# Substitutions in a minibinder against a cytokinin phosphoribohydrolase

The target is cytokinin riboside 5'-monophosphate phosphoribohydrolase from an unclassified member of the Parcubacteria group.

Target sequence: MAERKKICVFCSSNDALDQTHRAAARLLGRLIGEAGFDLIWGGCDIASMGDVARGVQEARGQAIGVITQYFVDRGLAFRAADELILAPDLHERKKLMQQRADGFIILPGGFGTLDELFHVFTEQIIRMKAGKSTQPIVILNWASFFDGLGSFFEHLYREKVADESYRSLYYLADSPDSAVGYLRQSL

Starting minibinder, 66 residues: VTEDDIQHFGRLARSYREEQRELRKLYRKHRKAGNKKKAANAKQMMRLAREFYLRAKRAFEEAKRQ

The predicted pose of the binder on its target:
């Protein structure tokens, strides 16, 4: 059986982001499914996490959630998921999500989302240094949300504390369409 | 093309049309509030939703012809 490529989406569970970010997440989900990809994500029905999963299923992709018992007990599980994998803690949840994915999209979010980004980014640095193939990382810079992060990355390169070759490990996308387009080209 | 494909493209087109309606409400809300940045973001998302609505609608009509 040929398995569909799986895109891991990291996004905020915080409701504070305005509705255009949630619309972008739902459009992103539809484009993931239309591209023939399936979704790996945090498995919760909250904010953009719920929106991306609904979008994927609207486009006949599968939504595969990795969730902790803590969120299940609080009634936050996306119950319509095609699969829910229970992880014992947040560390294992992040590891399982990365292991099952072929590529990554980071949506606007807070420090938990940034932790997830840097987890997969440093793995790609390790792979690159080992001469192994890397997995594509897309940072969805919708509404300029990540402009500051992009500027800070460039500062790290200028200070020579990060190798400029690492710039090739990620793509700052301005829209959901360009994010999925990059992954279609990369996978 | 299957009957499932026809229904799929139809549902997808309706989903994008519904999204356009919600984004239009959001655009008007932010415009009335004087929030130019949020209004511009809503308008940009409306344009994207319309683009993908048209793609889905074309796919639906083509699937019905086959």
């Amino acid at each position: 059986m040929a398995e569909r490529k799986k895109i891991c989406v990291f996004c905020s569970s915080n409701d504070a982001l305005d509705q255009t970010h949630r619309a972008a997440a739902r459009l992103l989900g539809r484009l993931i499914g239309e591209a023939g990809f399936d979704l790996i994500w945090g498995g919760c029905d909250i904010a953009s996490m719920g929106d991306v999963a609904r979008g994927v299923q609207e486009a006949r992709g599968q939504a595969i959630g990795v969730i902790t018992q803590y969120f299940v007990d609080r009634g936050l599980a996306f119950r319509a998921a095609d699969e829910l994998i229970l992880a014992p803690d947040l560390h294992e949840r992040k590891k399982l999500m990365q292991q099952r994915a072929d590529g990554f999209i980071i949506l606007p979010g807070g420090f938990g989302t940034l932790d997830e980004l840097f987890h997969v980014f440093t793995e790609q640095i390790i792979r690159m240094k080992a001469g192994k193939s890397t997995q594509p990382i897309v940072i969805l810079n919708w509404a300029s949300f990540f402009d500051g992060l992009g500027s800070f990355f460039e500062h790290l390169y200028r200070e020579k504390v990060a190798d400029e070759s690492y710039r090739s490990l990620y793509y700052l996308a301005d829209s959901p369409d360009s994010a999925v387009g990059y992954l279609r080209q990369s996978l | 093309v299957t009957e499932d494909d026809i229904q799929h493209f139809g549902r997808l087109a309706r989903s994008y049309r519904e999204e356009q309606r919600e984004l239009r409400k959001l655009y008007r809300k932010h415009r009335k509030a004087g929030n130019k940045k949020k209004a511009a973001n809503a308008k940009q998302m409306m344009r994207l939703a319309r683009e993908f609505y048209l793609r889905a609608k074309r796919a639906f009509e083509e699937a019905k012809r086959q």

The site is mostly helical. Binder helix 1 runs past the target's charged R30, E34, E58 and R60, while helix 2 covers a hydrophobic patch formed by target A23, A24, L27, L31 and W142. All structures and binding effects here are computed rather than measured, so they may be mistaken.

Each design is compared with the baseline, meaning the best design so far.

## L12M

Binder L12, on helix 1, rests against target E34. The predicted verdict on L12M is an improvement, and it becomes the baseline.

Methionine lies against target R30 and E58 instead, while binder H8 loses its hydrogen bond to target R60. The flexible, unbranched chain may fit better along the carbon stems of those charged residues.

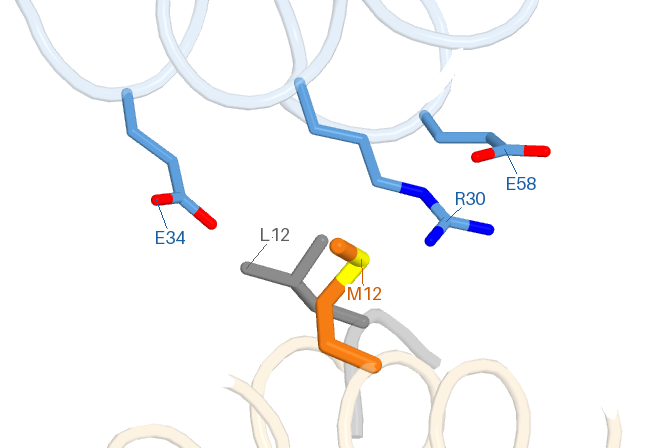
L12M with target R30, E34 and E58, showing the old side chain in gray, the new one in orange and target residues in blue. Here and below, any dashes link polar atoms that lie close in one sampled model; the discussion ignores those that don't recur across predictions.

## M12L and F52Y

This design reverts M12, which contacts target R30 and E58, and adds a hydroxyl to helix 2's F52, which contacts target L27, L31 and D177. The variant is expected to keep about the same affinity, so the baseline stays.

Leucine returns to target E34, and tyrosine keeps phenylalanine's partners. Since the reversion undoes a gain, tyrosine may be compensating.

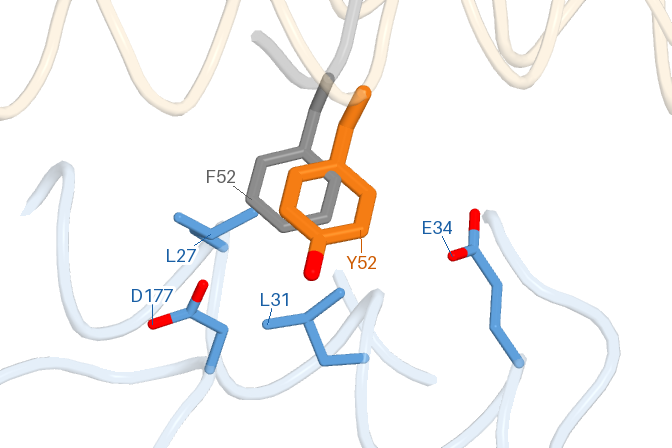
F52Y with target L27, L31, E34 and D177.

## Y16S and H30Y

On helix 1, Y16 leans on target L27 and R30, whereas H30 has no steady partner. The double variant's predicted affinity increases, and both substitutions carry forward.

Serine only grazes target R30, and the new tyrosine brushes target D18 and Q19. Binder F52 trades target D177 for R30, which binder M12 releases, and binder R55 forms a salt bridge with target E34. Removing the ring at position 16 may let helix 2 settle differently, but neither substitution can be credited alone.

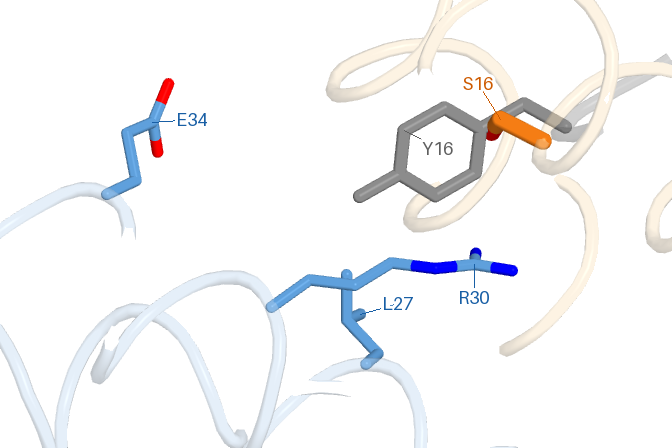
Y16S with target L27, R30 and E34.

## L26F

Binder L26, late in helix 1, sits against target Q19. The model estimates that L26F sharply diminishes binding, so leucine stays.

No reliable bound arrangement emerges. The rigid ring may be too bulky for this spot.

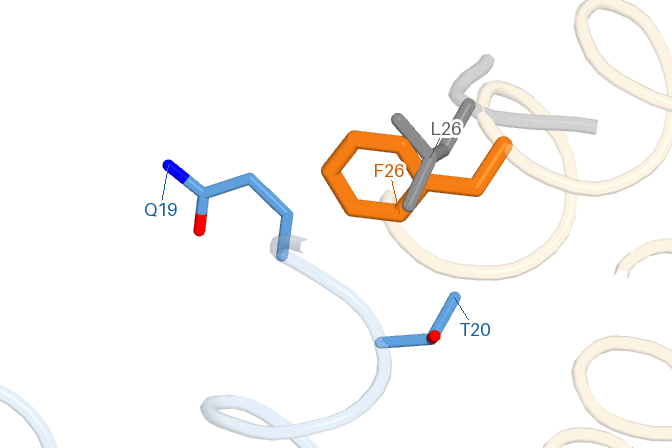
L26F with target Q19 and T20.

## F9E

Binder F9, on helix 1, makes no lasting contact with the target. In the F9E variant, predicted recognition is poorer, and the substitution is dropped.

Glutamate finds no partner either, and binder M12 actually gains packing on target R30 and E58. These contacts don't explain the loss, though phenylalanine might support the binder's own fold.

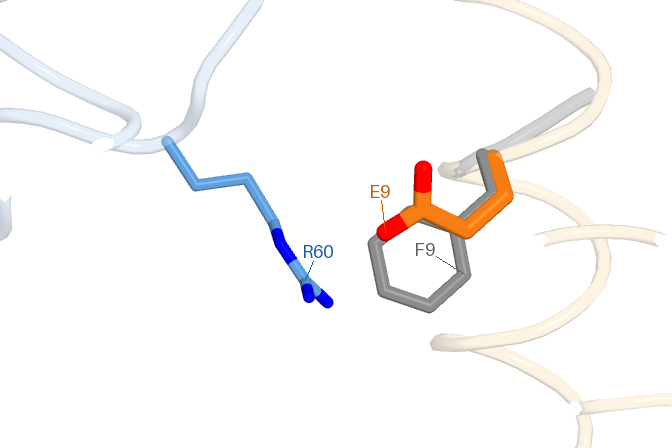
F9E with target R60.

## Y30W

Binder Y30 lightly touches target D18 and Q19. The prediction for Y30W is a major setback, leaving the baseline unchanged.

The binder can no longer be placed with confidence. A position that accepts histidine and tyrosine may lack room for tryptophan's fused rings.

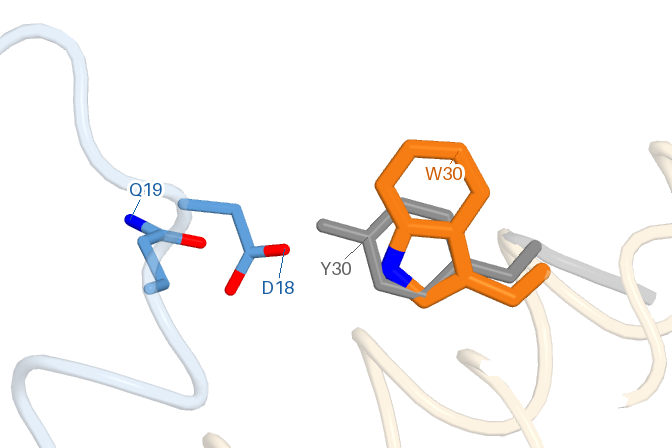
Y30W with target D18 and Q19.

## S15K

Binder S15, midway along helix 1, hydrogen-bonds to target R30. The S15K variant is expected to lose a great deal of affinity and is set aside.

Lysine lies against target E58 but brings its positive charge close to target R26. That repulsion is a likely cause.

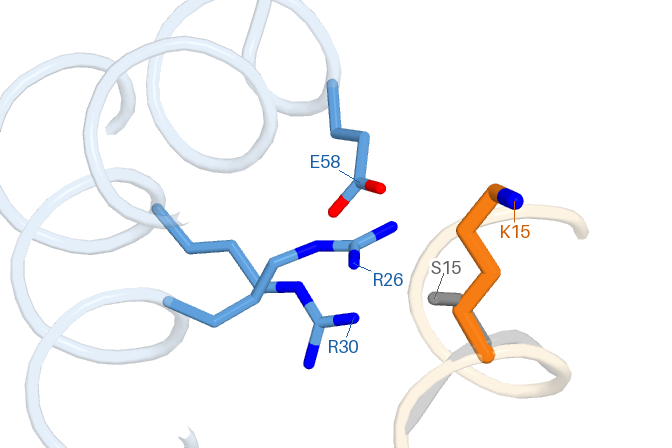
S15K with target R26, R30 and E58.

## E51K and R55F

On helix 2, E51 sits near the like-charged target D177, and R55 pairs with target E34. The double variant's computed affinity falls steeply, so neither substitution is kept.

There is no dependable complex to inspect. Lysine could in principle relieve the repulsion, while phenylalanine cannot keep the salt bridge, but their effects can't be separated.

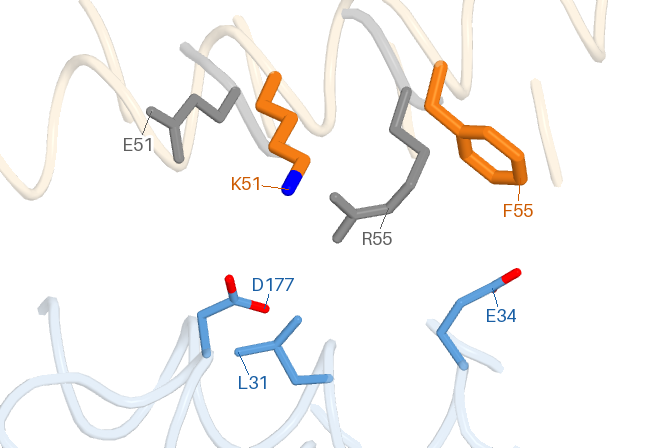
R55F and E51K with target L31, E34 and D177.

## A42G

Binder A42, on helix 2, just reaches target T20. By the model's estimate, A42G greatly weakens binding, and alanine is retained.

The binding mode becomes uncertain. So light a contact hardly explains this, and glycine's tendency to destabilize helices seems a likelier cause.

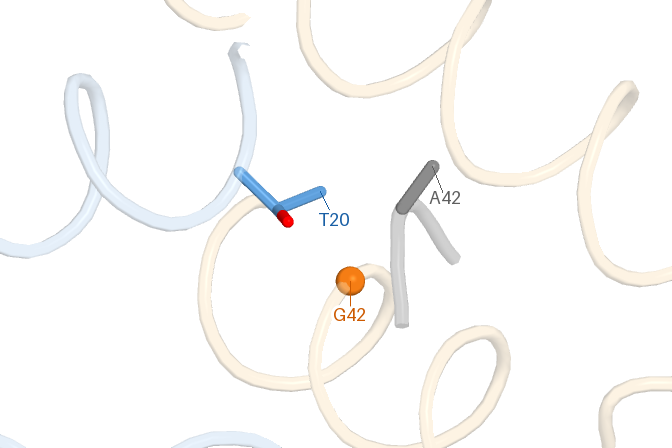
A42G with target T20.

## E19R

Binder E19, on helix 1, forms a salt bridge with target R30. With E19R, modelled recognition is far poorer, and the baseline stands.

No convincing complex is found. The reversal presumably turns attraction into repulsion beside target R30 and R26.

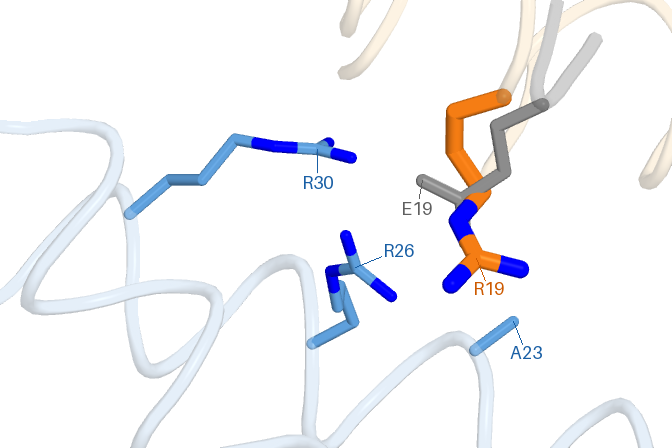
E19R with target A23, R26 and R30.

## H8D

Binder H8, early in helix 1, nestles against target A59 and R60 and hydrogen-bonds to the backbone of target E58. H8D comes out as a large predicted setback and is discarded.

The binder's placement is unresolved. Aspartate might seem a good match for target R60, but it probably cannot replace the ring's packing or donate a hydrogen bond, and target E58 may repel it.

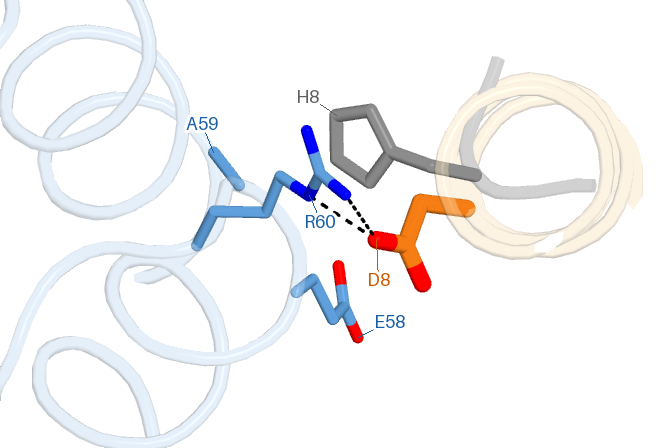
H8D with target E58, A59 and R60.

## F52Y

Binder F52 now contacts target L27, R30 and L31, and this time M12 stays in place. The F52Y variant is expected to gain affinity and becomes the baseline.

Tyrosine keeps those contacts and adds packing and a hydrogen bond with target E34, which loses its salt bridge to binder R55. Binder M12 also gains packing on target R30 and E58. A ring with a polar tip seems well suited to the boundary between hydrophobic and charged surface, which fits the idea that it offset M12L earlier.

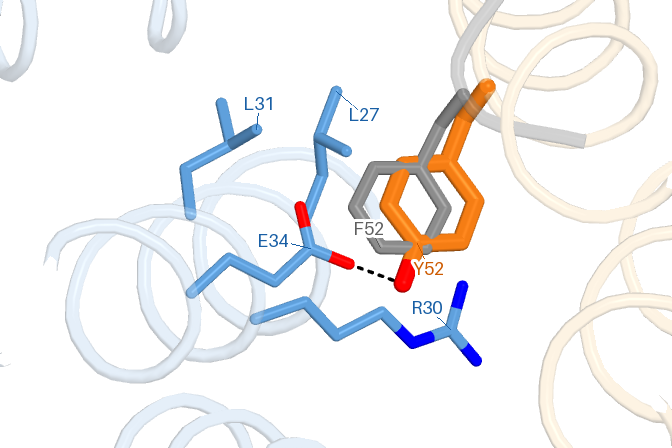
F52Y with target L27, R30, L31 and E34.

## L26I

Binder L26 still rests on target Q19. The L26I variant's predicted affinity is roughly maintained, and the baseline keeps leucine.

Isoleucine makes the same contact. Taken with L26F, this suggests that size matters more here than branching.

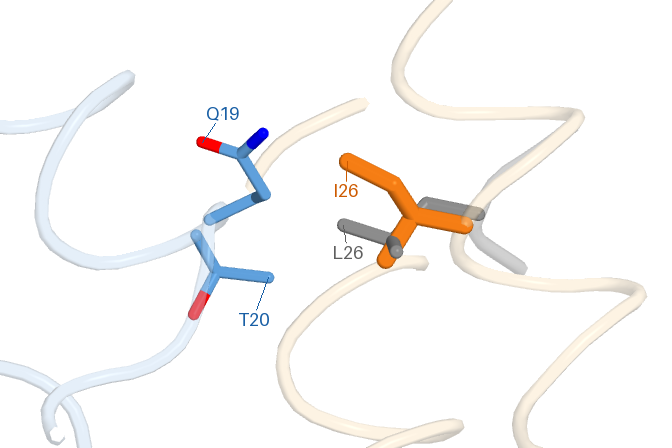
L26I with target Q19 and T20.

## Q44A

Binder Q44, on helix 2, lies against target W142. The model estimates that Q44A leaves binding about the same, so it isn't adopted.

Alanine only skims target W142, and binder N41 loses contact with target T20. Apparently neither contact contributes much.

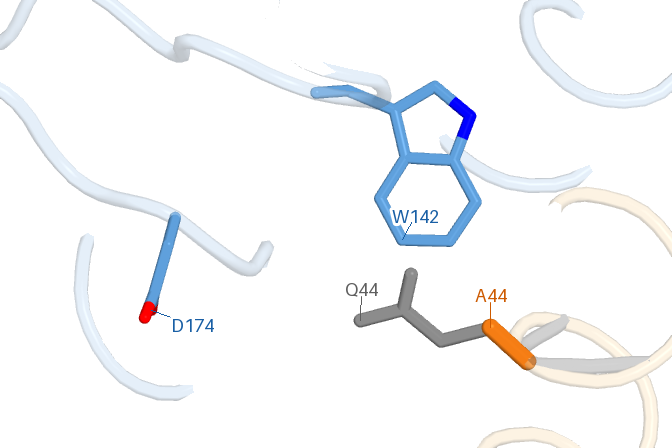
Q44A with target W142 and D174.

## D5A and L48A

Helix 1's D5 forms a salt bridge with target R60, and helix 2's L48 packs against target L27 and W142. With both cut to alanine, predicted recognition is much poorer, and the baseline holds.

The alanines barely reach target R60 and L27, respectively. Binder H8 shifts from target A59 to E58, and binder S15 gains a hydrogen bond to target R26. Binder M12 and M45 lose target R30 and L27, respectively. The missing salt bridge, the lost hydrophobic packing or both could be responsible.

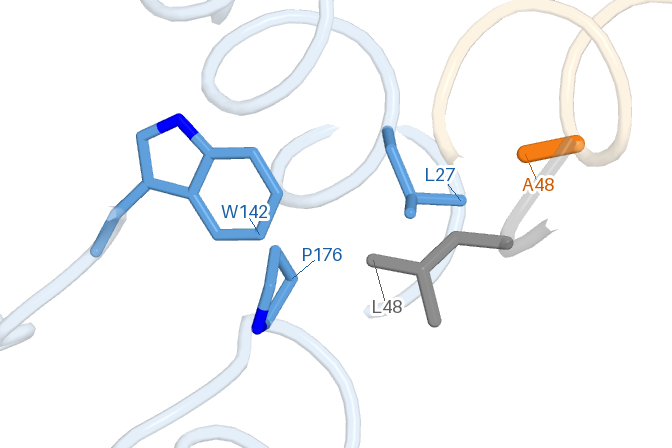
L48A with target L27, W142 and P176.

## S15L and E19D

Binder S15 now only brushes target R30 and E58, while E19, one turn along, pairs with target R30. The computed result for S15L with E19D is an improvement, and both enter the baseline.

Leucine settles against target E58, and aspartate preserves the salt bridge on a shorter chain. Leucine may supply packing without the charge that lysine brought, although neither substitution is tested alone.

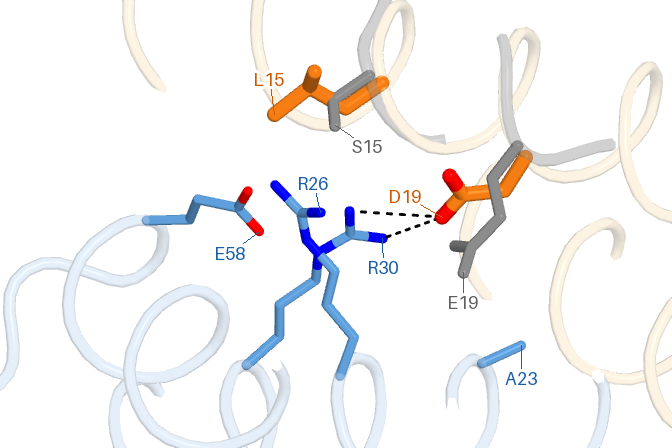
S15L and E19D with target A23, R26, R30 and E58.

## Q44W

This substitution puts a large aromatic in place of binder Q44, which contacts target W142. The variant is expected to lose much of its affinity and is not kept.

No trustworthy bound structure results. Since alanine is tolerated here, crowding by tryptophan is a plausible explanation.

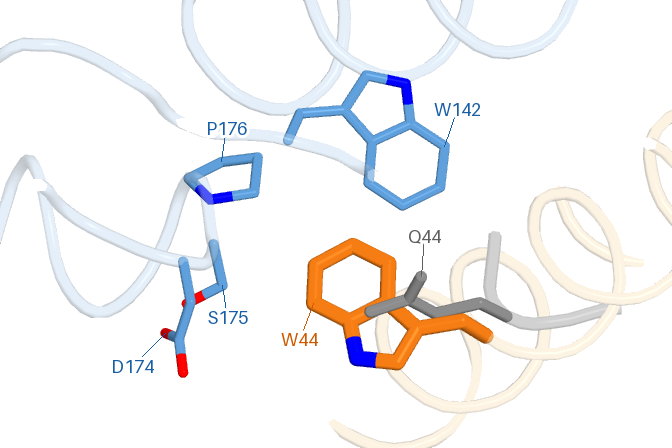
Q44W with target W142, D174, S175 and P176.

## What this target wants from a binder

The best design combines L12M, S15L, Y16S, E19D, H30Y and F52Y. It is predicted to bind far better than the starting design, and its interface is modelled with confidence.

Final sequence: VTEDDIQHFGRMARLSREDQRELRKLYRKYRKAGNKKKAANAKQMMRLAREYYLRAKRAFEEAKRQ

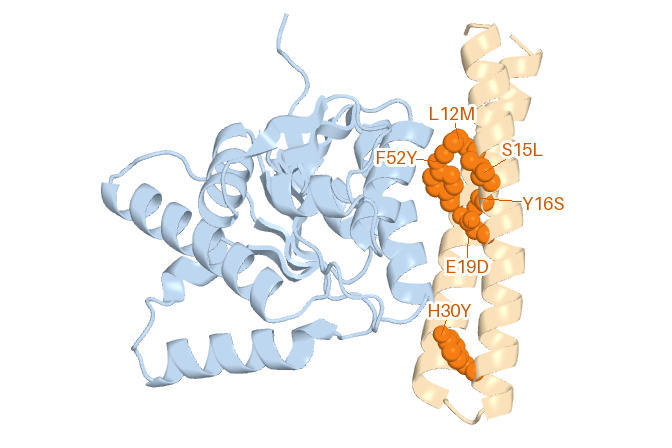
The final complex, with the target in pale blue, the binder in pale orange and side chains that differ from the start as orange spheres.

On binder helix 1, the predictions favor an acid at 19 facing target R30 and histidine at 8 against target A59 and R60. Between them, they favor nonpolar chains lying along charged target residues: methionine at 12 on R30 and E58, and leucine at 15 on E58. That leucine is supported only together with binder D19, just as binder S16 and Y30 are supported only as a pair. Position 26 suits leucine or isoleucine against target Q19.

On helix 2, the favored design covers target L27 and W142 with M45 and L48, and its Y52 combines hydrophobic packing with a hydrogen bond to target E34. Binder D5 and R55 add salt bridges to target R60 and D177, respectively, though their individual value is untested.

The predictions argue against positive charge at binder positions 15 and 19, acids at 8 and 9, glycine at 42, and the pairs D5A with L48A and E51K with R55F. They also disfavor oversized rings around the edge of the interface: phenylalanine at 26 and tryptophan at 30 or 44.